The target is an Rrf2 family transcriptional regulator from an unclassified Sulfurovum, possibly just one domain of it.

Target sequence: MIINKTQIYAIRVLELLAQHKETPISAKTISQTLDIPYKYLTRVMTKLSLCQLIDSYRGKEGGFVIAKSPLEIQLQDIVDIFSNESPHQCICADGSMCGQNGKCILHDRWQNSKESIHQSFLNTTIGELST

Starting antibody Fv, with each chain numbered sequentially: VH: DVQLQESGPSLVKPSQTLSLTCSVTGDSSGLHIWSWIRKFPGNRLEYMGYVRRSGDTNYNPSLKSRISITRDTSKNQYYLDLNSVTTEDTATYYCANLAYGYWGQGTLVTVSA VL: DIVLTQSPATLSVTPGNSVSLSCRASQSIENDLHWYQQKSHESPRLLIKFATRLLSGIPSRFSGSGSGTDFTLSINSVETEDFGMYFCQQFEEEPFTFGGGTKLEIK

Structure prediction before any mutation:
Amino acid sequence: MIINKTQIYAIRVLELLAQHKETPISAKTISQTLDIPYKYLTRVMTKLSLCQLIDSYRGKEGGFVIAKSPLEIQLQDIVDIFSNESPHQCICADGSMCGQNGKCILHDRWQNSKESIHQSFLNTTIGELST
Amino acid sequence: DVQLQESGPSLVKPSQTLSLTCSVTGDSSGLHIWSWIRKFPGNRLEYMGYVRRSGDTNYNPSLKSRISITRDTSKNQYYLDLNSVTTEDTATYYCANLAYGYWGQGTLVTVSA
Amino acid sequence: DIVLTQSPATLSVTPGNSVSLSCRASQSIENDLHWYQQKSHESPRLLIKFATRLLSGIPSRFSGSGSGTDFTLSINSVETEDFGMYFCQQFEEEPFTFGGGTKLEIK
């Protein structure tokens, strides 16, 4: 599946924080810099924080920093965090053509296509994007 | 690999404070949220709370007035204090990093007179 | 709090057969569901995160599906080492909660 809007926002947040390394950036500054609505951004950042990709610091000089090496954060990780679809689901949505004897005839080809997308695209890291 | 180990007393009297330590060893860089979970007799698991590297905490509302989770980042240790325990607090206590599925071995704490 | 209801409470199976374990959330948790296995006297072992992502080192006979409120853990061709407790856990919002578990036992 193609990357959705929430996943794009998460990628851009991580890229921005990777560029600033250990310098904390406030949520307000991130919202303004990336033009992401503040409430939407805070929901995205809360999930990134719970997944320990970013960390927060309190105080006047506080904010958010990247918490994991950008070279260790793959696009697949972000897709997994913000996905609402099963990668194993039958591509024949109504099930009527899900293969003979109850198997989807497109299932194996679809699974191979998704694996190819992972190997060629989703293995890209945040660190690679930040260069 | 990251390894977690709980330590502390195995027997605590009612009304006292249960105090446990989680020691984290191995490469834990990038890991900064450490949780306490307990498993009651009968296999019910309960999230108790977590502490961040910053010291910020989140507690299960069911424990809010009795729980304290603290840390010593220089020792890579995380501490659970549960006040005013009763026999209903008898459980196996685990520390964990829930996002990555790292769990300690667990320690059975019995609350008995 | 988000309530996770696991069913059945106990599932008896002959090794070699396949099984499905259900976890239902009281409200949508999108894909924020983890599956654990816990054998007697062991710590929980994370099998699947984000509903469908199988962790490295976990046998491929395990798989996860679902999103929103209805989730399934499937084990194709159960082996004797698979017997034990299985828990789902939501990671959507605090306080994090666990299901009541399904005991997988030999028939």

All structures and binding effects described here are computed, and none has been measured.

Do VH H32L and VL L33I make this antibody a better binder?

Prediction: No, a far worse one. In the starting design, our baseline, VH His32 in CDR-H1 rests against target Gln52 and Asp55 and hydrogen-bonds to the Ile54 backbone. VL Leu33 has no lasting contact. The mutant cannot be placed reliably on the target, so its contacts are unknown, though losing the histidine ring is a plausible cause.

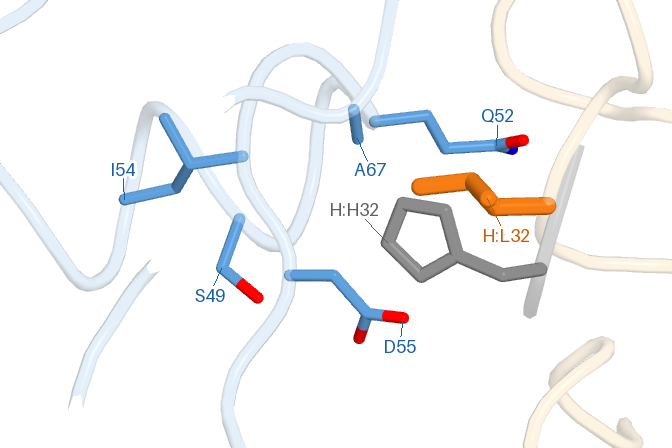
VH H32L near target Gln52, Ile54 and Asp55, with the old side chain in gray, the new one in orange and target residues in blue. Throughout, dashed lines are the polar contacts of just the one model drawn; the description keeps to bonds found in a majority of the models.

Is the mutant with VH L31I, VL F91R and VL F96Y predicted to bind more tightly than the baseline?

Prediction: No, binding is much weaker. VH Leu31 only grazes target Gln52, while both phenylalanines, in CDR-L3, lie against target Leu50. No dependable bound structure emerges. A charge and a hydroxyl may suit that hydrophobic spot poorly, but the edits cannot be separated.

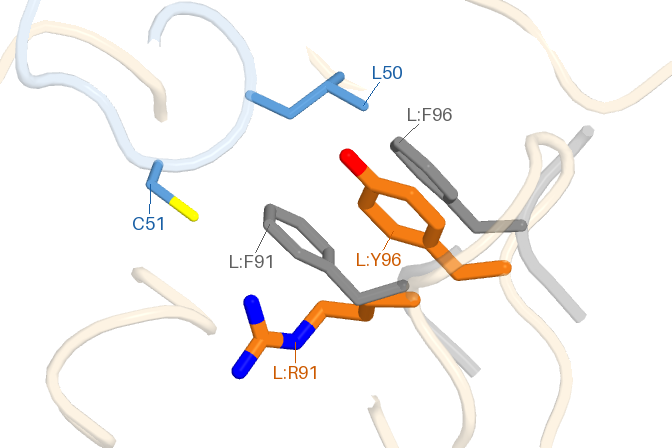
VL F91R and F96Y near target Leu50 and Cys51.

If we introduce VH H32F, should we expect the binder to improve?

Prediction: Yes, expect an improvement. Phenylalanine gives up histidine's hydrogen bond to target Ile54, but keeps the backbone hydrogen bond to Gln52, still lies against Gln52 and Asp55, and now reaches Ala67. A larger, nonpolar ring probably covers this patch better. This mutant becomes the baseline.

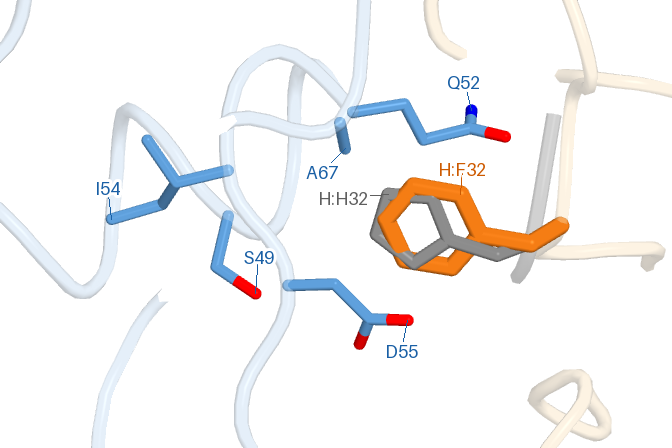
VH H32F among target Gln52, Ile54, Asp55 and Ala67.

Is the mutant with VH F32L and VH A99S predicted to bind worse than the baseline?

Prediction: Yes, far worse. Leucine touches the same target residues as phenylalanine, and Ser99 in CDR-H3 hydrogen-bonds to the target Leu50 backbone, which alanine only brushed. Elsewhere, VH Arg53 loses its salt bridge to target Asp55 and VH Tyr50 leaves Leu50. A flat ring may support its neighbours better than a branched chain, although the serine could also be responsible.

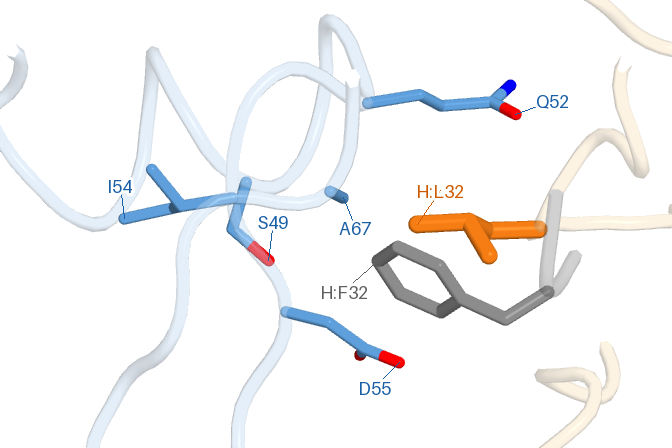
VH F32L beside target Gln52, Asp55 and Ala67.

Do VH R53H and VL E30D make this a better binder?

Prediction: No, a worse one. VH Arg53 in CDR-H2 forms a salt bridge with target Asp55, and VL Glu30 in CDR-L1 forms one with target Arg43. Neither replacement holds a contact. Aspartate keeps the charge but probably lacks the reach, while histidine is shorter than arginine and mostly neutral.

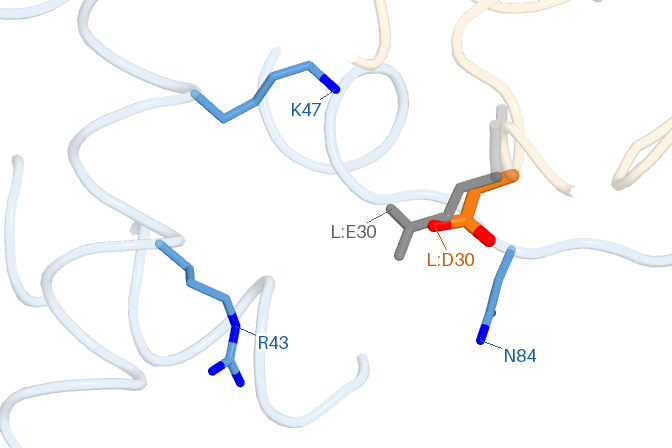
VL E30D near target Arg43, Lys47 and Asn84.

Is the mutant with VH S29A, VH I33Y and VL N31T predicted to bind more tightly than the baseline?

Prediction: No, binding is much weaker. VH Ser29 hardly meets the target, but VH Ile33 nestles against target Leu50 and Gln52, and VL Asn31 hydrogen-bonds to Lys47 and the backbone of Asp80 and Ser83. The mutant has no trustworthy placement. Tyrosine may crowd its site, or threonine may fail to replace the amide's bonds.

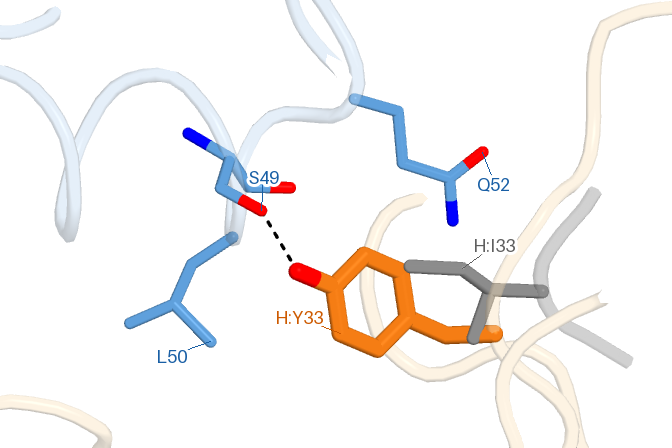
VH I33Y near target Ser49, Leu50 and Gln52.

If we introduce VL R53K, L55V and E92H, should we expect the binder to improve?

Prediction: Yes, expect an improvement. Lys53 in CDR-L2 keeps arginine's salt bridge to target Asp80 but drops its contact with Gln76. Positions 55 and 92 make no persistent contact before or after. Nearby, VL Phe50 gains contact with target Lys47. These small shifts do not clearly explain the gain or single out an edit. All three enter the baseline.

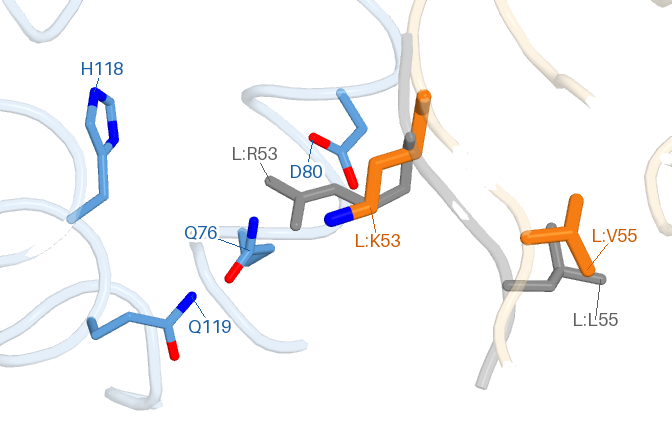
VL R53K and L55V, shown with target Gln76, Asp80, His118 and Gln119.

Is the VL F50L mutant predicted to bind worse than the baseline?

Prediction: Yes, it is worse. Phe50 in CDR-L2 spans helical target residues Lys47, Cys51, Asp80 and Ile81, whereas leucine reaches only Asp80 and Ile81. The salt bridge from VL Glu30 to target Arg43 also disappears. Being hydrophobic seems insufficient here, and the ring's breadth probably matters.

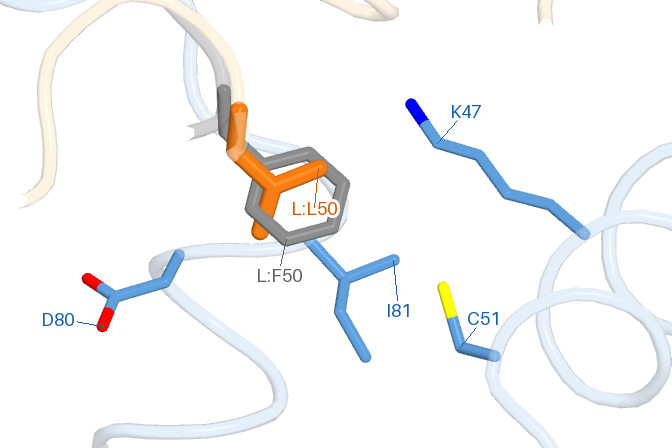
VL F50L among target Lys47, Cys51, Asp80 and Ile81.

Do VH R52S and VL K53R make this a better binder?

Prediction: No, a far worse one. VH Arg52 in CDR-H2 hydrogen-bonds to target Ser49 and pairs with Asp55, and the short, uncharged serine does neither. The restored VL Arg53 keeps the Asp80 salt bridge and also touches Pro87. Since earlier baselines carried that arginine, R52S is the likelier cause.

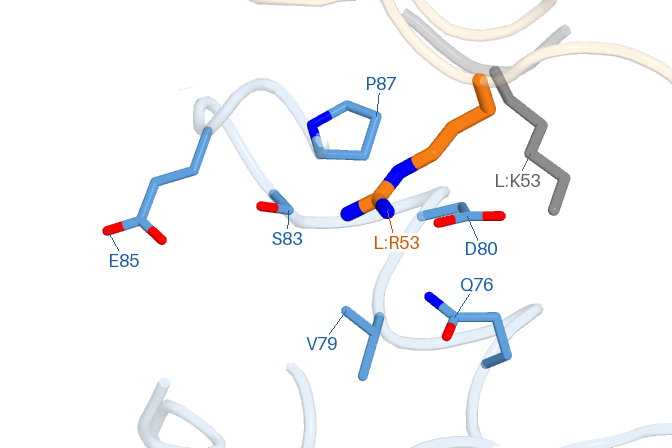
VL K53R near target Gln76, Asp80 and Pro87.

Is the mutant with VH Y50N and VL D32S predicted to bind more tightly than the baseline?

Prediction: No, binding is essentially unchanged. VH Tyr50 only skims target Leu50, so asparagine's lack of contact may cost little. In CDR-L1, Ser32 replaces aspartate's salt bridge to target Lys47 with a hydrogen bond, suggesting that a neutral polar partner can suffice. The baseline stays as it is.

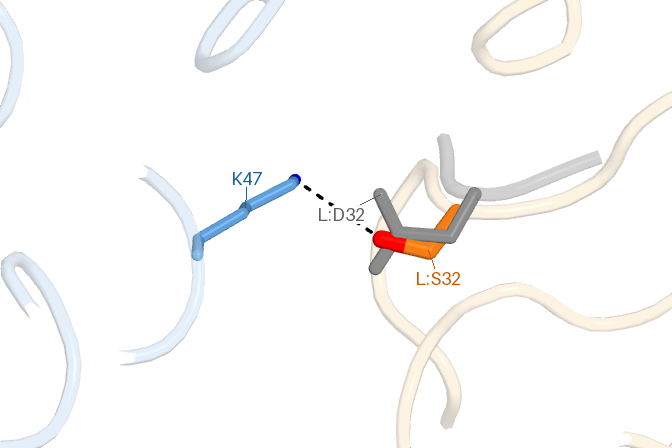
VL D32S beside target Lys47.

If we introduce VH R53K and VL F50Q, should we expect the binder to improve?

Prediction: No, expect a steep decline. Although still positive, VH Lys53 hardly reaches target Asp55, arginine's salt-bridge partner. VL Gln50 retains only target Ile81, letting go of Lys47, Cys51 and Asp80. Both the shorter basic side chain and the loss of the ring could contribute.

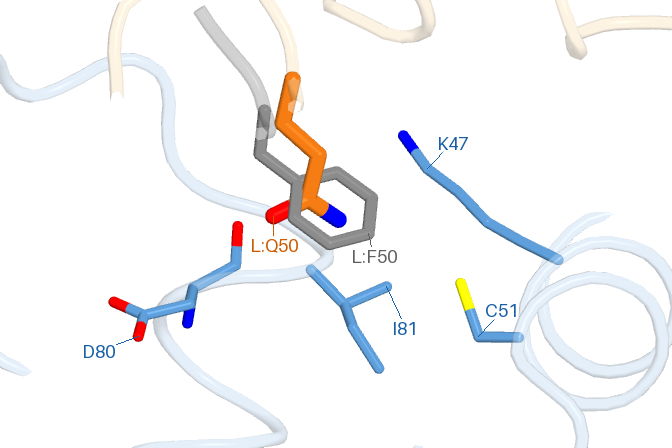
VL F50Q among target Lys47, Cys51, Asp80 and Ile81.

Is the mutant with VL N31S, F50W and K53H predicted to bind worse than the baseline?

Prediction: Yes, it is worse. Tryptophan covers the same target residues as phenylalanine. Ser31, however, loses asparagine's hydrogen bonds to target Lys47 and the backbone of Asp80, Ile81 and Ser83. His53 trades the Asp80 salt bridge for a hydrogen bond, and VL Glu30 parts from target Arg43. These polar losses may explain the decline, though tryptophan's bulk could play a part.

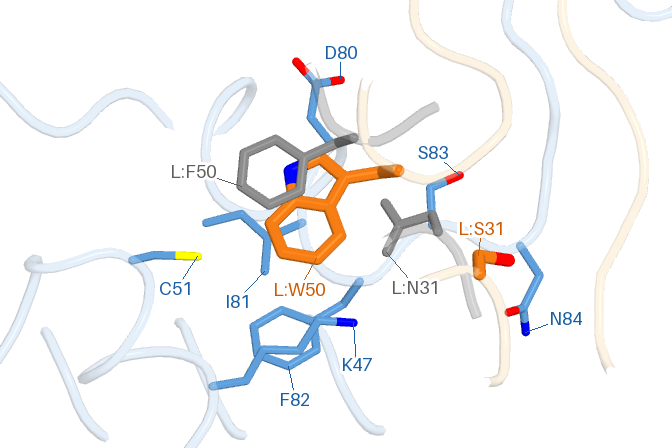
VL F50W and N31S near target Lys47, Cys51, Asp80, Ile81 and Ser83.

Does VH F32N make this a better binder?

Prediction: No, a far worse one. Asparagine keeps the Gln52 contacts and hydrogen-bonds to target Asp55, but no longer lies against Asp55 or Ala67. VH Arg53 also loses its Asp55 salt bridge. The new hydrogen bond apparently cannot repay the loss of the ring's surface.

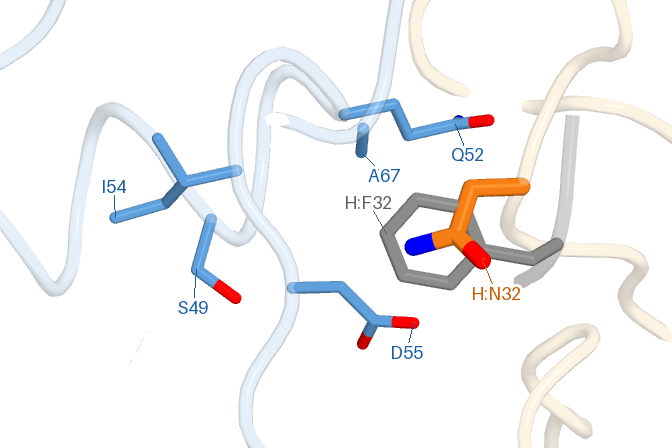
VH F32N beside target Gln52, Asp55 and Ala67.

Is the mutant with VH F32Q, VH I33F and VL N31Y predicted to bind more tightly than the baseline?

Prediction: No, binding is much weaker. The edits remove the ring against target Gln52, Asp55 and Ala67, enlarge the side chain beside Leu50, and replace the amide bonded to Lys47 and the backbone around Ile81. The resulting complex is too uncertain to read, and any of the three could be responsible.

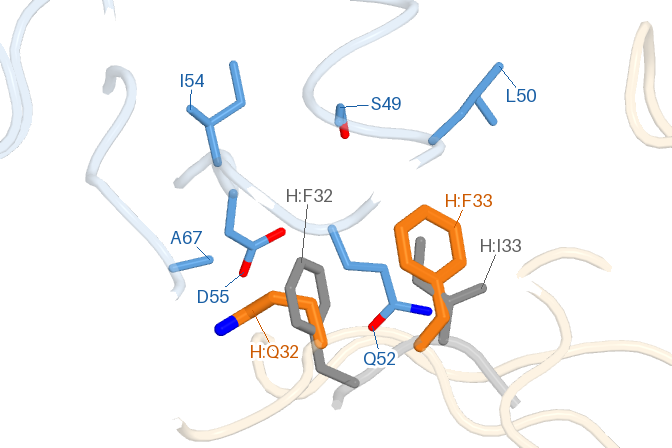
VH F32Q and I33F near target Leu50, Gln52, Asp55 and Ala67.

If we introduce VL T52I and P95R, should we expect the binder to improve?

Prediction: Yes, expect an improvement. In CDR-L2, Thr52 touches target Pro87, while the larger, nonpolar isoleucine covers both Ser86 and Pro87 of that loop. Position 95 in CDR-L3 stays out of contact, but its neighbour Glu94 settles against target Thr46 and Leu50 as VL Phe91 leaves Leu50. Removing proline may let CDR-L3 rearrange, so either edit could help. Both are kept.

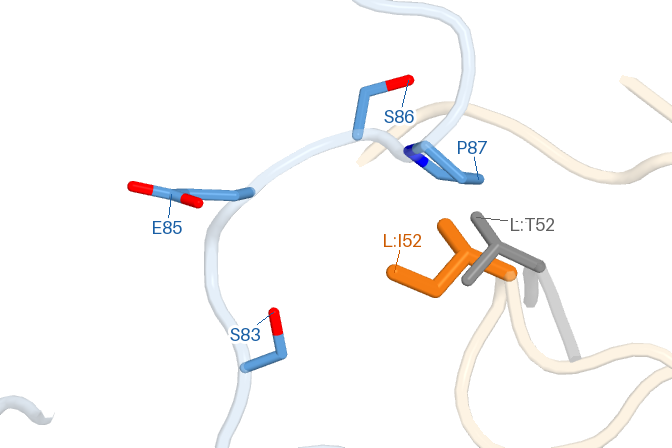
VL T52I near target Ser86 and Pro87.

The best design overall carries VH H32F and VL T52I, R53K, L55V, E92H and P95R. It has a confidently modelled interface and is predicted to bind far better than the starting antibody.

Final sequence: VH: DVQLQESGPSLVKPSQTLSLTCSVTGDSSGLFIWSWIRKFPGNRLEYMGYVRRSGDTNYNPSLKSRISITRDTSKNQYYLDLNSVTTEDTATYYCANLAYGYWGQGTLVTVSA VL: DIVLTQSPATLSVTPGNSVSLSCRASQSIENDLHWYQQKSHESPRLLIKFAIKLVSGIPSRFSGSGSGTDFTLSINSVETEDFGMYFCQQFHEERFTFGGGTKLEIK

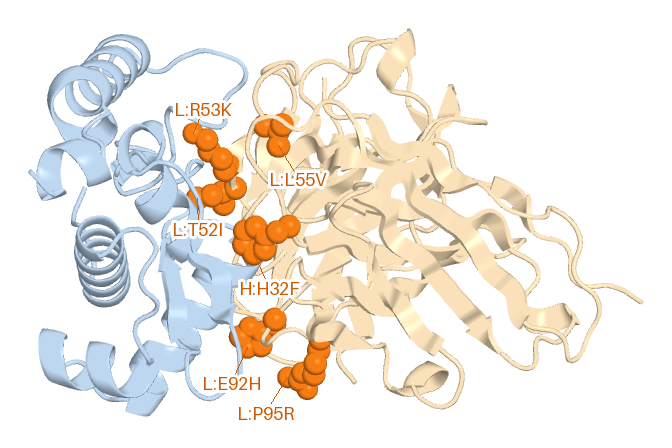
The whole final complex, with the target in pale blue, the binder in pale orange and side chains that differ from the start as orange spheres.

What does this target want from a binder?

The predictions favor phenylalanine at two positions, each tested by a single edit: VH 32, over target Gln52, Asp55 and Ala67, and VL 50, across Lys47, Cys51, Asp80 and Ile81. They also favor keeping VH Ile33 against Leu50 and Gln52. VH Asn97 and Tyr100, never varied, hydrogen-bond to Gln52 and the Cys51 backbone.

Around this core, the favored designs have polar side chains that reach their partners: VH Arg52 to Ser49, VH Asp56 to Arg58, VL Glu30 to Arg43, VL Lys53 to Asp80, and VL Asn31 to Lys47 and the backbone of Asp80, Ile81 and Ser83. VH Arg53 also looks worth keeping, although its Asp55 salt bridge is absent from the final model. Isoleucine appears to suit VL 52, and VL 32 seems to accept aspartate or serine.

The predictions argue against smaller or polar replacements for the two rings. More tentatively, because these edits came in groups, they disfavor aromatics at VH 33, replacing VL Asn31, making VL 91 and 96 more polar, and shortening the VH arginines or VL Glu30, even when the charge is preserved.